The DUF2384 domain-containing protein from Sphingomonas presents a chemically mixed site, with charged side chains, many of them arginines, lying among aromatic rings and small helical residues. A binder must cover the nonpolar surface while compensating any charges it takes out of water.

Target sequence: MAPATGKPMAGKRFSRFKPAMPREEAARQGVIAGAAWSVFQDRDAVMAFLNTHRDDLGGRPLDIAIASDDGLRTVRDVLATLPV

Starting minibinder, 84 residues: MDDDTDDIDDIIQVIIVAVREVVEDLRDSGDNDIQTILEIVTLLVELMVTRIIERTGDLDPEEKSEIARYVYFAGIEEILELLK

Folding the sequences together gives this model.
């Protein structure tokens, strides 16, 4: 049983956004976050890479990676070419 | 009150799927360092909260902060369960 809330509008606000992503996109997000971490070993660098638009990808690496298996592979290839 | 928690539960499930992928990959490589796992989880939570807030652009800053804190805390609890 969920505990009683002190904010009667919380459910109304949260119900306005649909599920954030399909489970397949969530899995790809986990994969790409781990891959980026293994390259950068730095939280701020990972966040910057994944959320910064790249012309060679046509979007933010995170968005590209979670959208499809092909997108995930492309972003992983980009990560593999980055300076260590 | 199931309607109120459905979107939040979906967000948490997306985080759990992403985290599970990272944890499984680290365990396959023999790296069970809990600090590394928590850092990757923290960045996954931040990535997912940012995307959710972008999709729910009509929330005010206080509501966005409440969502971020709730998702972050719930994500950490689930990761600690996975590591038992």
């Amino acid at each position: 049983m969920a505990p009683a809330t002190g904010k009667p509008m919380a459910g109304k606000r949260f119900s306005r956004f649909k599920p954030a992503m399909p489970r397949e996109e969530a899995a790809r997000q986990g994969v790409i976050a781990g891959a980026a971490w293994s390259v950068f070993q730095d939280r701020d660098a990972v966040m910057a890479f994944l959320n910064t638009h790249r012309d060679d990808l046509g979007g933010r690496p995170l968005d590209i990676a979670i959208a499809s298996d092909d997108g995930l592979r492309t972003v992983r290839d980009v990560l593999a070419t980055l300076p260590v | 009150m199931d309607d109120d928690t459905d979107d939040i539960d979906d967000i948490i499930q997306v985080i759990i799927v992403a985290v599970r992928e990272v944890v499984e990959d680290l365990r396959d490589s023999g790296d069970n360092d809990i600090q590394t796992i928590l850092e990757i989880v923290t960045l996954l939570v931040e990535l997912m909260v940012t995307r959710i807030i972008e999709r729910t652009g009509d929330l005010d800053p206080e509501e966005k902060s409440e969502i971020a804190r709730y998702v972050y805390f719930a994500g950490i609890e689930e990761i600690l369960e996975l590591l038992k």

All structures and binding effects here are computed, not measured, and may be mistaken. Each mutant is made from the baseline, the best design so far, and every replacement is in the binder.

## Mutant 1

Q: Would S to N at position 29 be considered an affinity-maturing change?

A: No, predicted affinity stays about flat. With either polar side chain at this helix 1 position, the binder cannot be placed reliably on the target, so there are no contacts to interpret. The starting design remains the baseline.

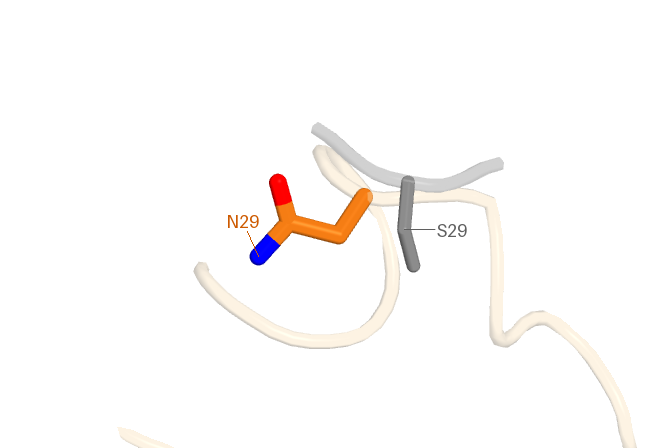
S to N at position 29, with the old side chain gray and the new one orange; target residues, blue in close-ups, are too distant to appear. Only one of the repeated predictions is pictured each time, with dashes for its possible hydrogen bonds; the discussion ignores those that don't recur across predictions.

## Mutant 2

Q: Does the mutant with D to V at position 31 lose affinity for the target?

A: No, it is predicted to gain affinity. The binder now adopts a definite pose, yet this loop valine makes no consistent target contact, so contacts do not explain the gain. V31 joins the baseline.

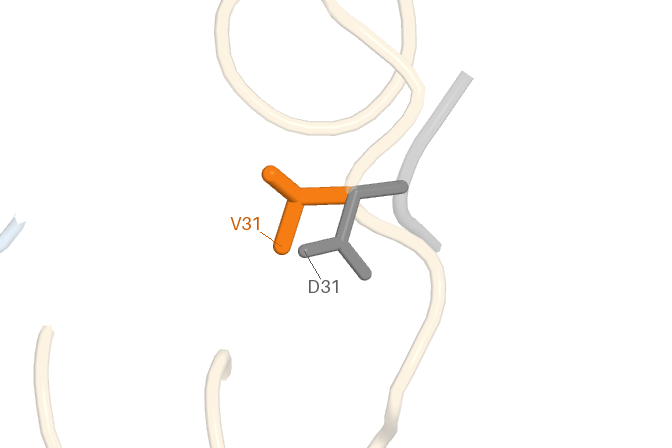
D to V at position 31, with no target residue near enough to draw.

## Mutant 3

Q: If the binder carried D to L at position 7, would its binding get stronger?

A: No, it is expected to weaken. The helix 1 aspartate rests against target F14. Leucine might seem a natural partner for that ring, but the mutant has no dependable pose. D7 stays.

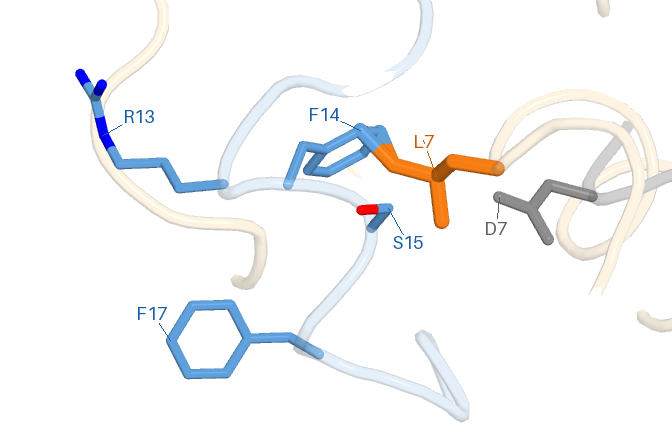
D to L at position 7, beside target R13, F14, S15 and F17.

## Mutant 4

Q: Relative to the baseline, would L to A at position 43 be expected to raise or lower binding?

A: Lower it sharply, the prediction says. From helix 2, leucine lies against target R43, V46 and M47. Alanine is probably too short to cover this patch, and the pose becomes uncertain. L43 stays.

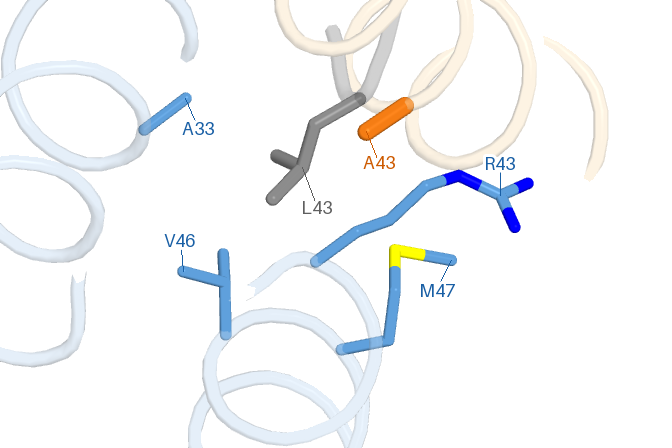
L to A at position 43, with target A33, R43, V46 and M47.

## Mutant 5

Q: Say we put I to K at position 40 into the binder. Gain, loss, or no real change in binding?

A: A large predicted loss. The helix 2 isoleucine sits against target W37, whereas lysine leaves no reliable pose. A long, positively charged side chain may be hard to accommodate there. The mutant is dropped.

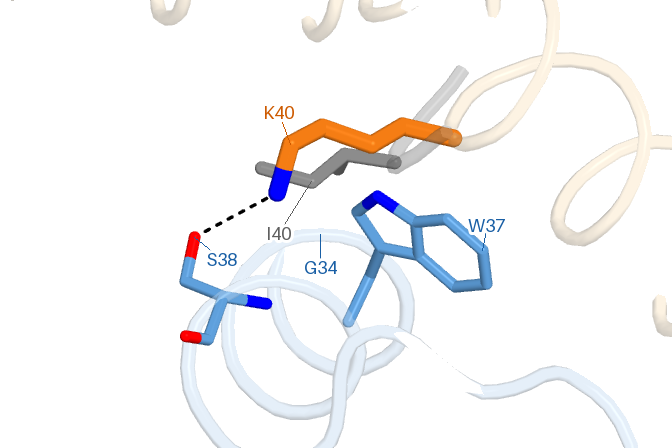
I to K at position 40, near target G34, W37 and S38.

## Mutant 6

Q: Is L to Q at position 59 expected to enhance or reduce affinity?

A: It is expected to do neither. The loop leucine's contact with target R16 disappears, while binder E66 gains a salt bridge to target K12, perhaps offsetting the loss. The baseline keeps L59.

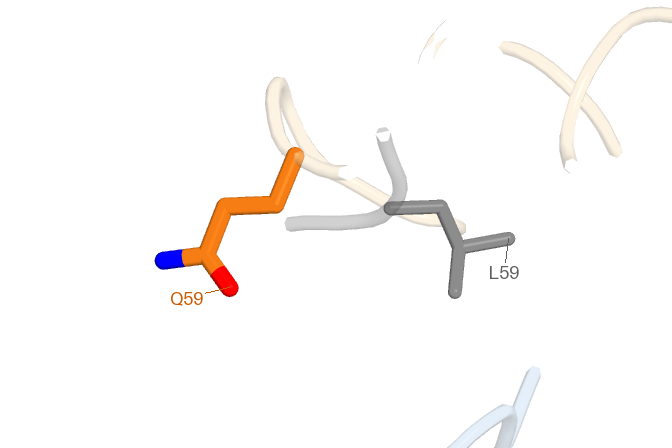
L to Q at position 59, with the old binder overlaid on the new pose and no target residue in range.

## Mutant 7

Q: Would D to S at position 4, together with L to F at position 59, mature affinity?

A: No, the pair erodes predicted affinity. In helix 1, serine grazes target F14, where aspartate has no lasting contact. In the loop, leucine's packing against target R16 gives way to a faint phenylalanine contact with target F17. Neither replacement can be blamed alone, and neither is kept.

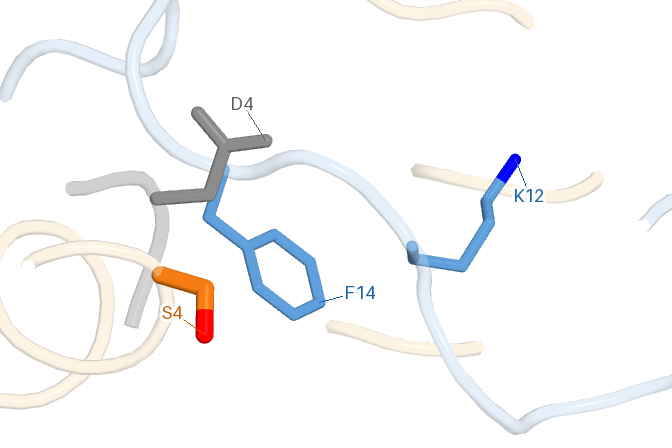
D to S at position 4, near target K12 and F14, with the old binder overlaid on the new pose.

## Mutant 8

Q: Does the mutant with V to E at position 17 lose affinity?

A: No, its computed affinity rises. Valine in helix 1 only brushes target R23, while glutamate forms a salt bridge with it. Extra reach and opposite charge plausibly explain the gain. E17 is carried forward.

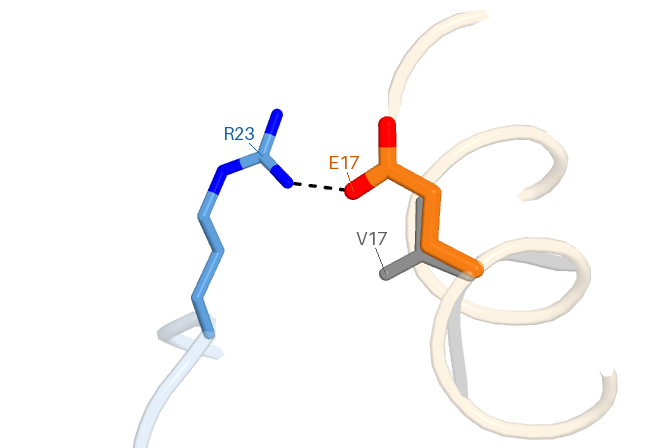
V to E at position 17, beside target R23, with the old binder overlaid on the new pose.

## Mutant 9

Q: If the binder carried T to K at position 56, would binding get stronger?

A: No, modelled binding weakens greatly. The helix 2 threonine nestles against target F17, but lysine merely skims target A20. The pose shifts, and despite some new packing, binder I8 and I67 lose target F14. Disturbing this aromatic patch is a likely cost, and T56 stays.

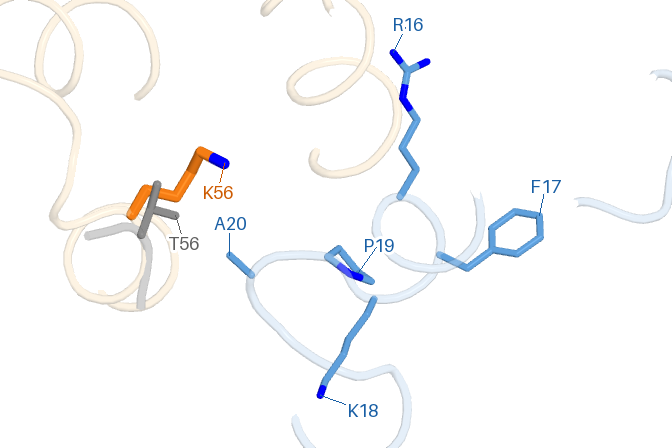
T to K at position 56, with target R16 through A20.

## Mutant 10

Q: On the baseline that now includes E17, would D to L at position 7 raise or lower binding?

A: It is predicted to lower it greatly. Here aspartate lightly touches target F17, K18 and P19. Leucine does settle against target F14, but the binder shifts, and its I8, I11 and R51 lose target F14, P19 and I66, respectively. The local gain apparently costs packing elsewhere, so D7 stays.

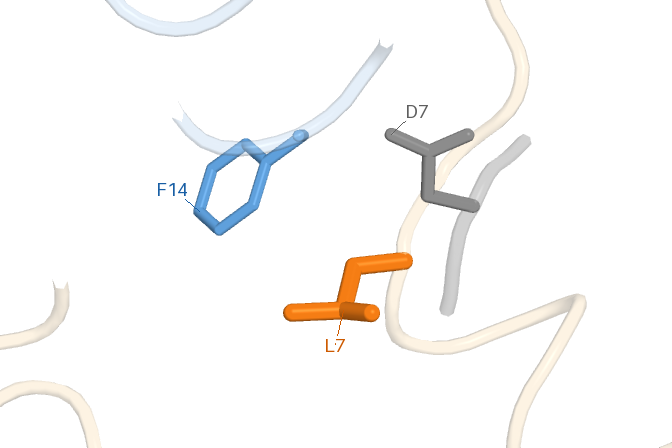
D to L at position 7, beside target F14, with the old binder overlaid on the new pose.

## Mutant 11

Q: Say we combine D to E at position 25 with I to G at position 40. Gain, loss, or no real change?

A: A large predicted gain. In helix 1, aspartate has no stable contact, while the longer glutamate lies against target G34 and forms a salt bridge with target R76. In helix 2, glycine retains little of isoleucine's contact with target W37.

The pose shifts: binder I8 gains target R13, and binder I11 trades target P19 for F14 and K18, while some helix 2 packing is lost. The new charge pair, the reduced bulk or both could be responsible. Both replacements enter the baseline.

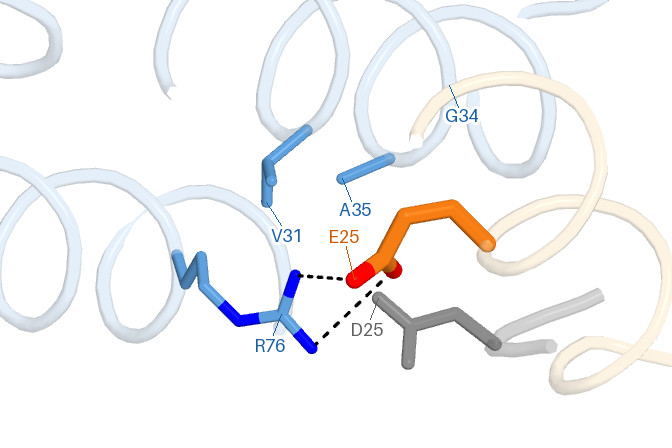
D to E at position 25, with target V31, G34, A35 and R76, and the old binder overlaid on the new pose.

## Mutant 12

Q: Is V to A at position 22 expected to be affinity-enhancing or affinity-reducing?

A: Expected to be reducing. Both side chains meet target G30 from helix 1, but with alanine, binder I11 and V14 lose contact with target F17, despite added packing from helix 2. Valine's bulk at position 22 may help seat helix 1, and V22 is retained.

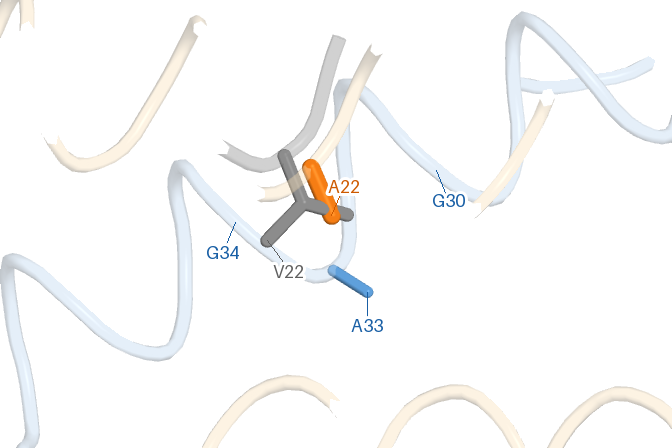
V to A at position 22, facing target G30, A33 and G34.

## Mutant 13

Q: Would L to M at position 26 count as an affinity-maturing change?

A: No, predicted affinity falls steeply. The helix 1 leucine spans target G34, W37 and S38. Methionine misses that serine, and binder V14 and I15 lose target F17, although other contacts form. Leucine's branched shape probably fits better, and it stays.

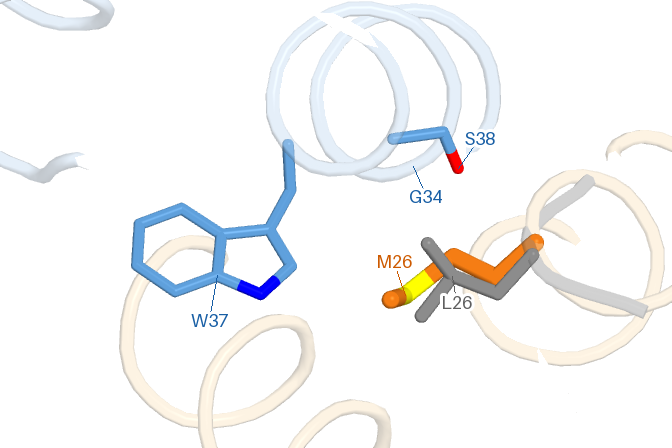
L to M at position 26, with target G34, W37 and S38.

## Mutant 14

Q: Does the mutant with E to A at position 21 lose affinity?

A: Yes, a loss is predicted. Glutamate in helix 1 lies across target A27, G30 and V31, and alanine no longer reaches the first of these. Binder E63 also loses a hydrogen bond to target S15. E21 stays, its length apparently useful even without a salt bridge.

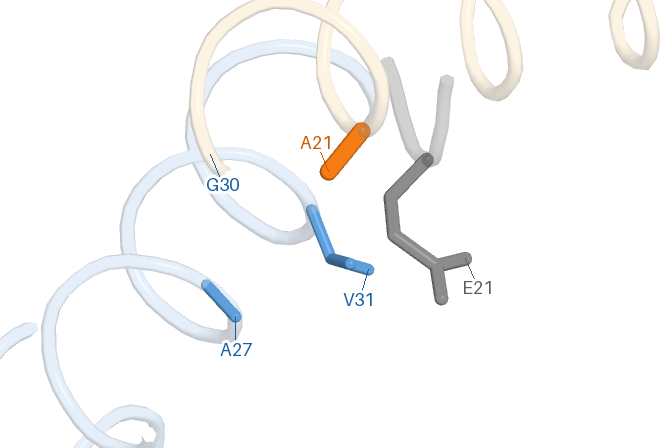
E to A at position 21, with target A27, G30 and V31.

## Mutant 15

Q: If the binder carried E to S at position 63, would it bind more strongly?

A: No, binding is predicted to weaken. This helix 3 glutamate contacts target F14 and R16, and hydrogen-bonds to target S15 and the backbone from S15 to F17. Serine only grazes target R13 and is probably too short to sustain that network. E63 stays.

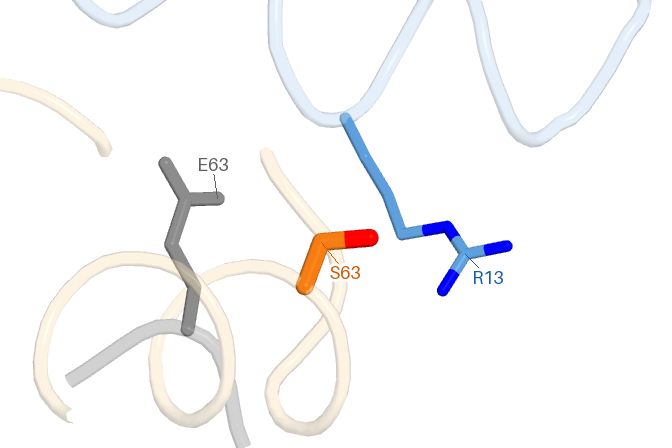
E to S at position 63, near target R13, with the old binder overlaid on the new pose.

## Mutant 16

Q: Relative to the baseline, would E to A at position 54 raise or lower binding?

A: It is expected to lower it by a wide margin. The helix 2 glutamate forms a salt bridge with target R60 while lying near the like-charged target D63. Alanine engages neither, and contacts rearrange around target F17. The attraction seems to outweigh the repulsion, and E54 stays.

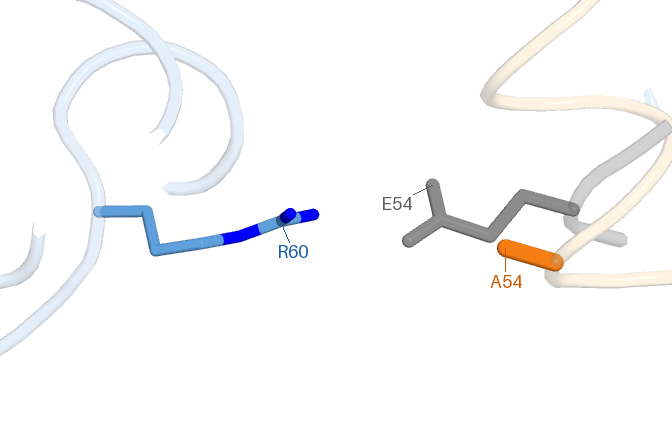
E to A at position 54, beside target R60.

## Mutant 17

Q: Say we introduce L to V at position 26. Gain, loss, or no real change in binding?

A: A large computed loss. Valine scarcely reaches target G34, W37 and S38, all of which leucine packs against. Taken with the methionine result, this suggests that both length and shape matter here. L26 stays.

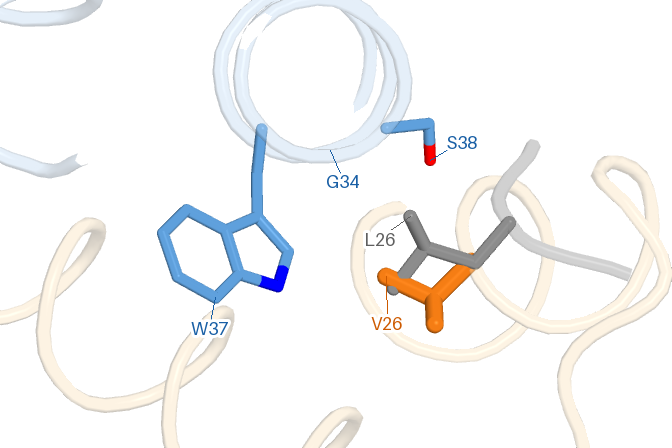
L to V at position 26, with target G34, W37 and S38.

## What this target wants

The best design is mutant 11, predicted to bind far better than the start, with a confidently modelled interface. It carries V to E at position 17, D to E at position 25, D to V at position 31 and I to G at position 40.

Final sequence: MDDDTDDIDDIIQVIIEAVREVVEELRDSGVNDIQTILEGVTLLVELMVTRIIERTGDLDPEEKSEIARYVYFAGIEEILELLK

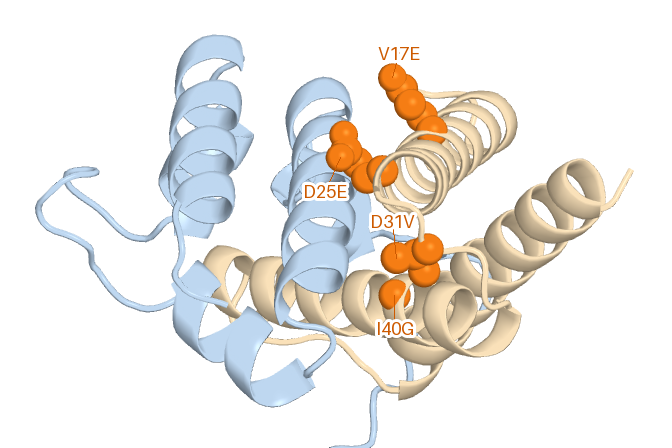
The final complex, with the target pale blue, the binder pale orange and the side chains that differ from the start as orange spheres.

The predictions favor glutamates that reach the target's arginines: binder E17 to R23, E54 to R60 and, though never tested alone, E25 to R76. They also favor glutamate at binder position 21 for packing and at 63 for hydrogen bonds to the target backbone.

Nonpolar contacts appear to need a close fit. Binder L26 and L43 lie against target W37, and binder V22 meets target G30. Binder I8, I11, V14, I15 and I67 cover the patch formed by target F14 and F17. Valine is preferred at binder position 31 for no evident reason, and glycine at 40 is supported only alongside E25.

The predictions argue against shortening binder residues 21, 22, 43, 54 or 63, and against lysine at 40 or 56. They also disfavor leucine at 7 and methionine or valine at 26, where being hydrophobic is not enough.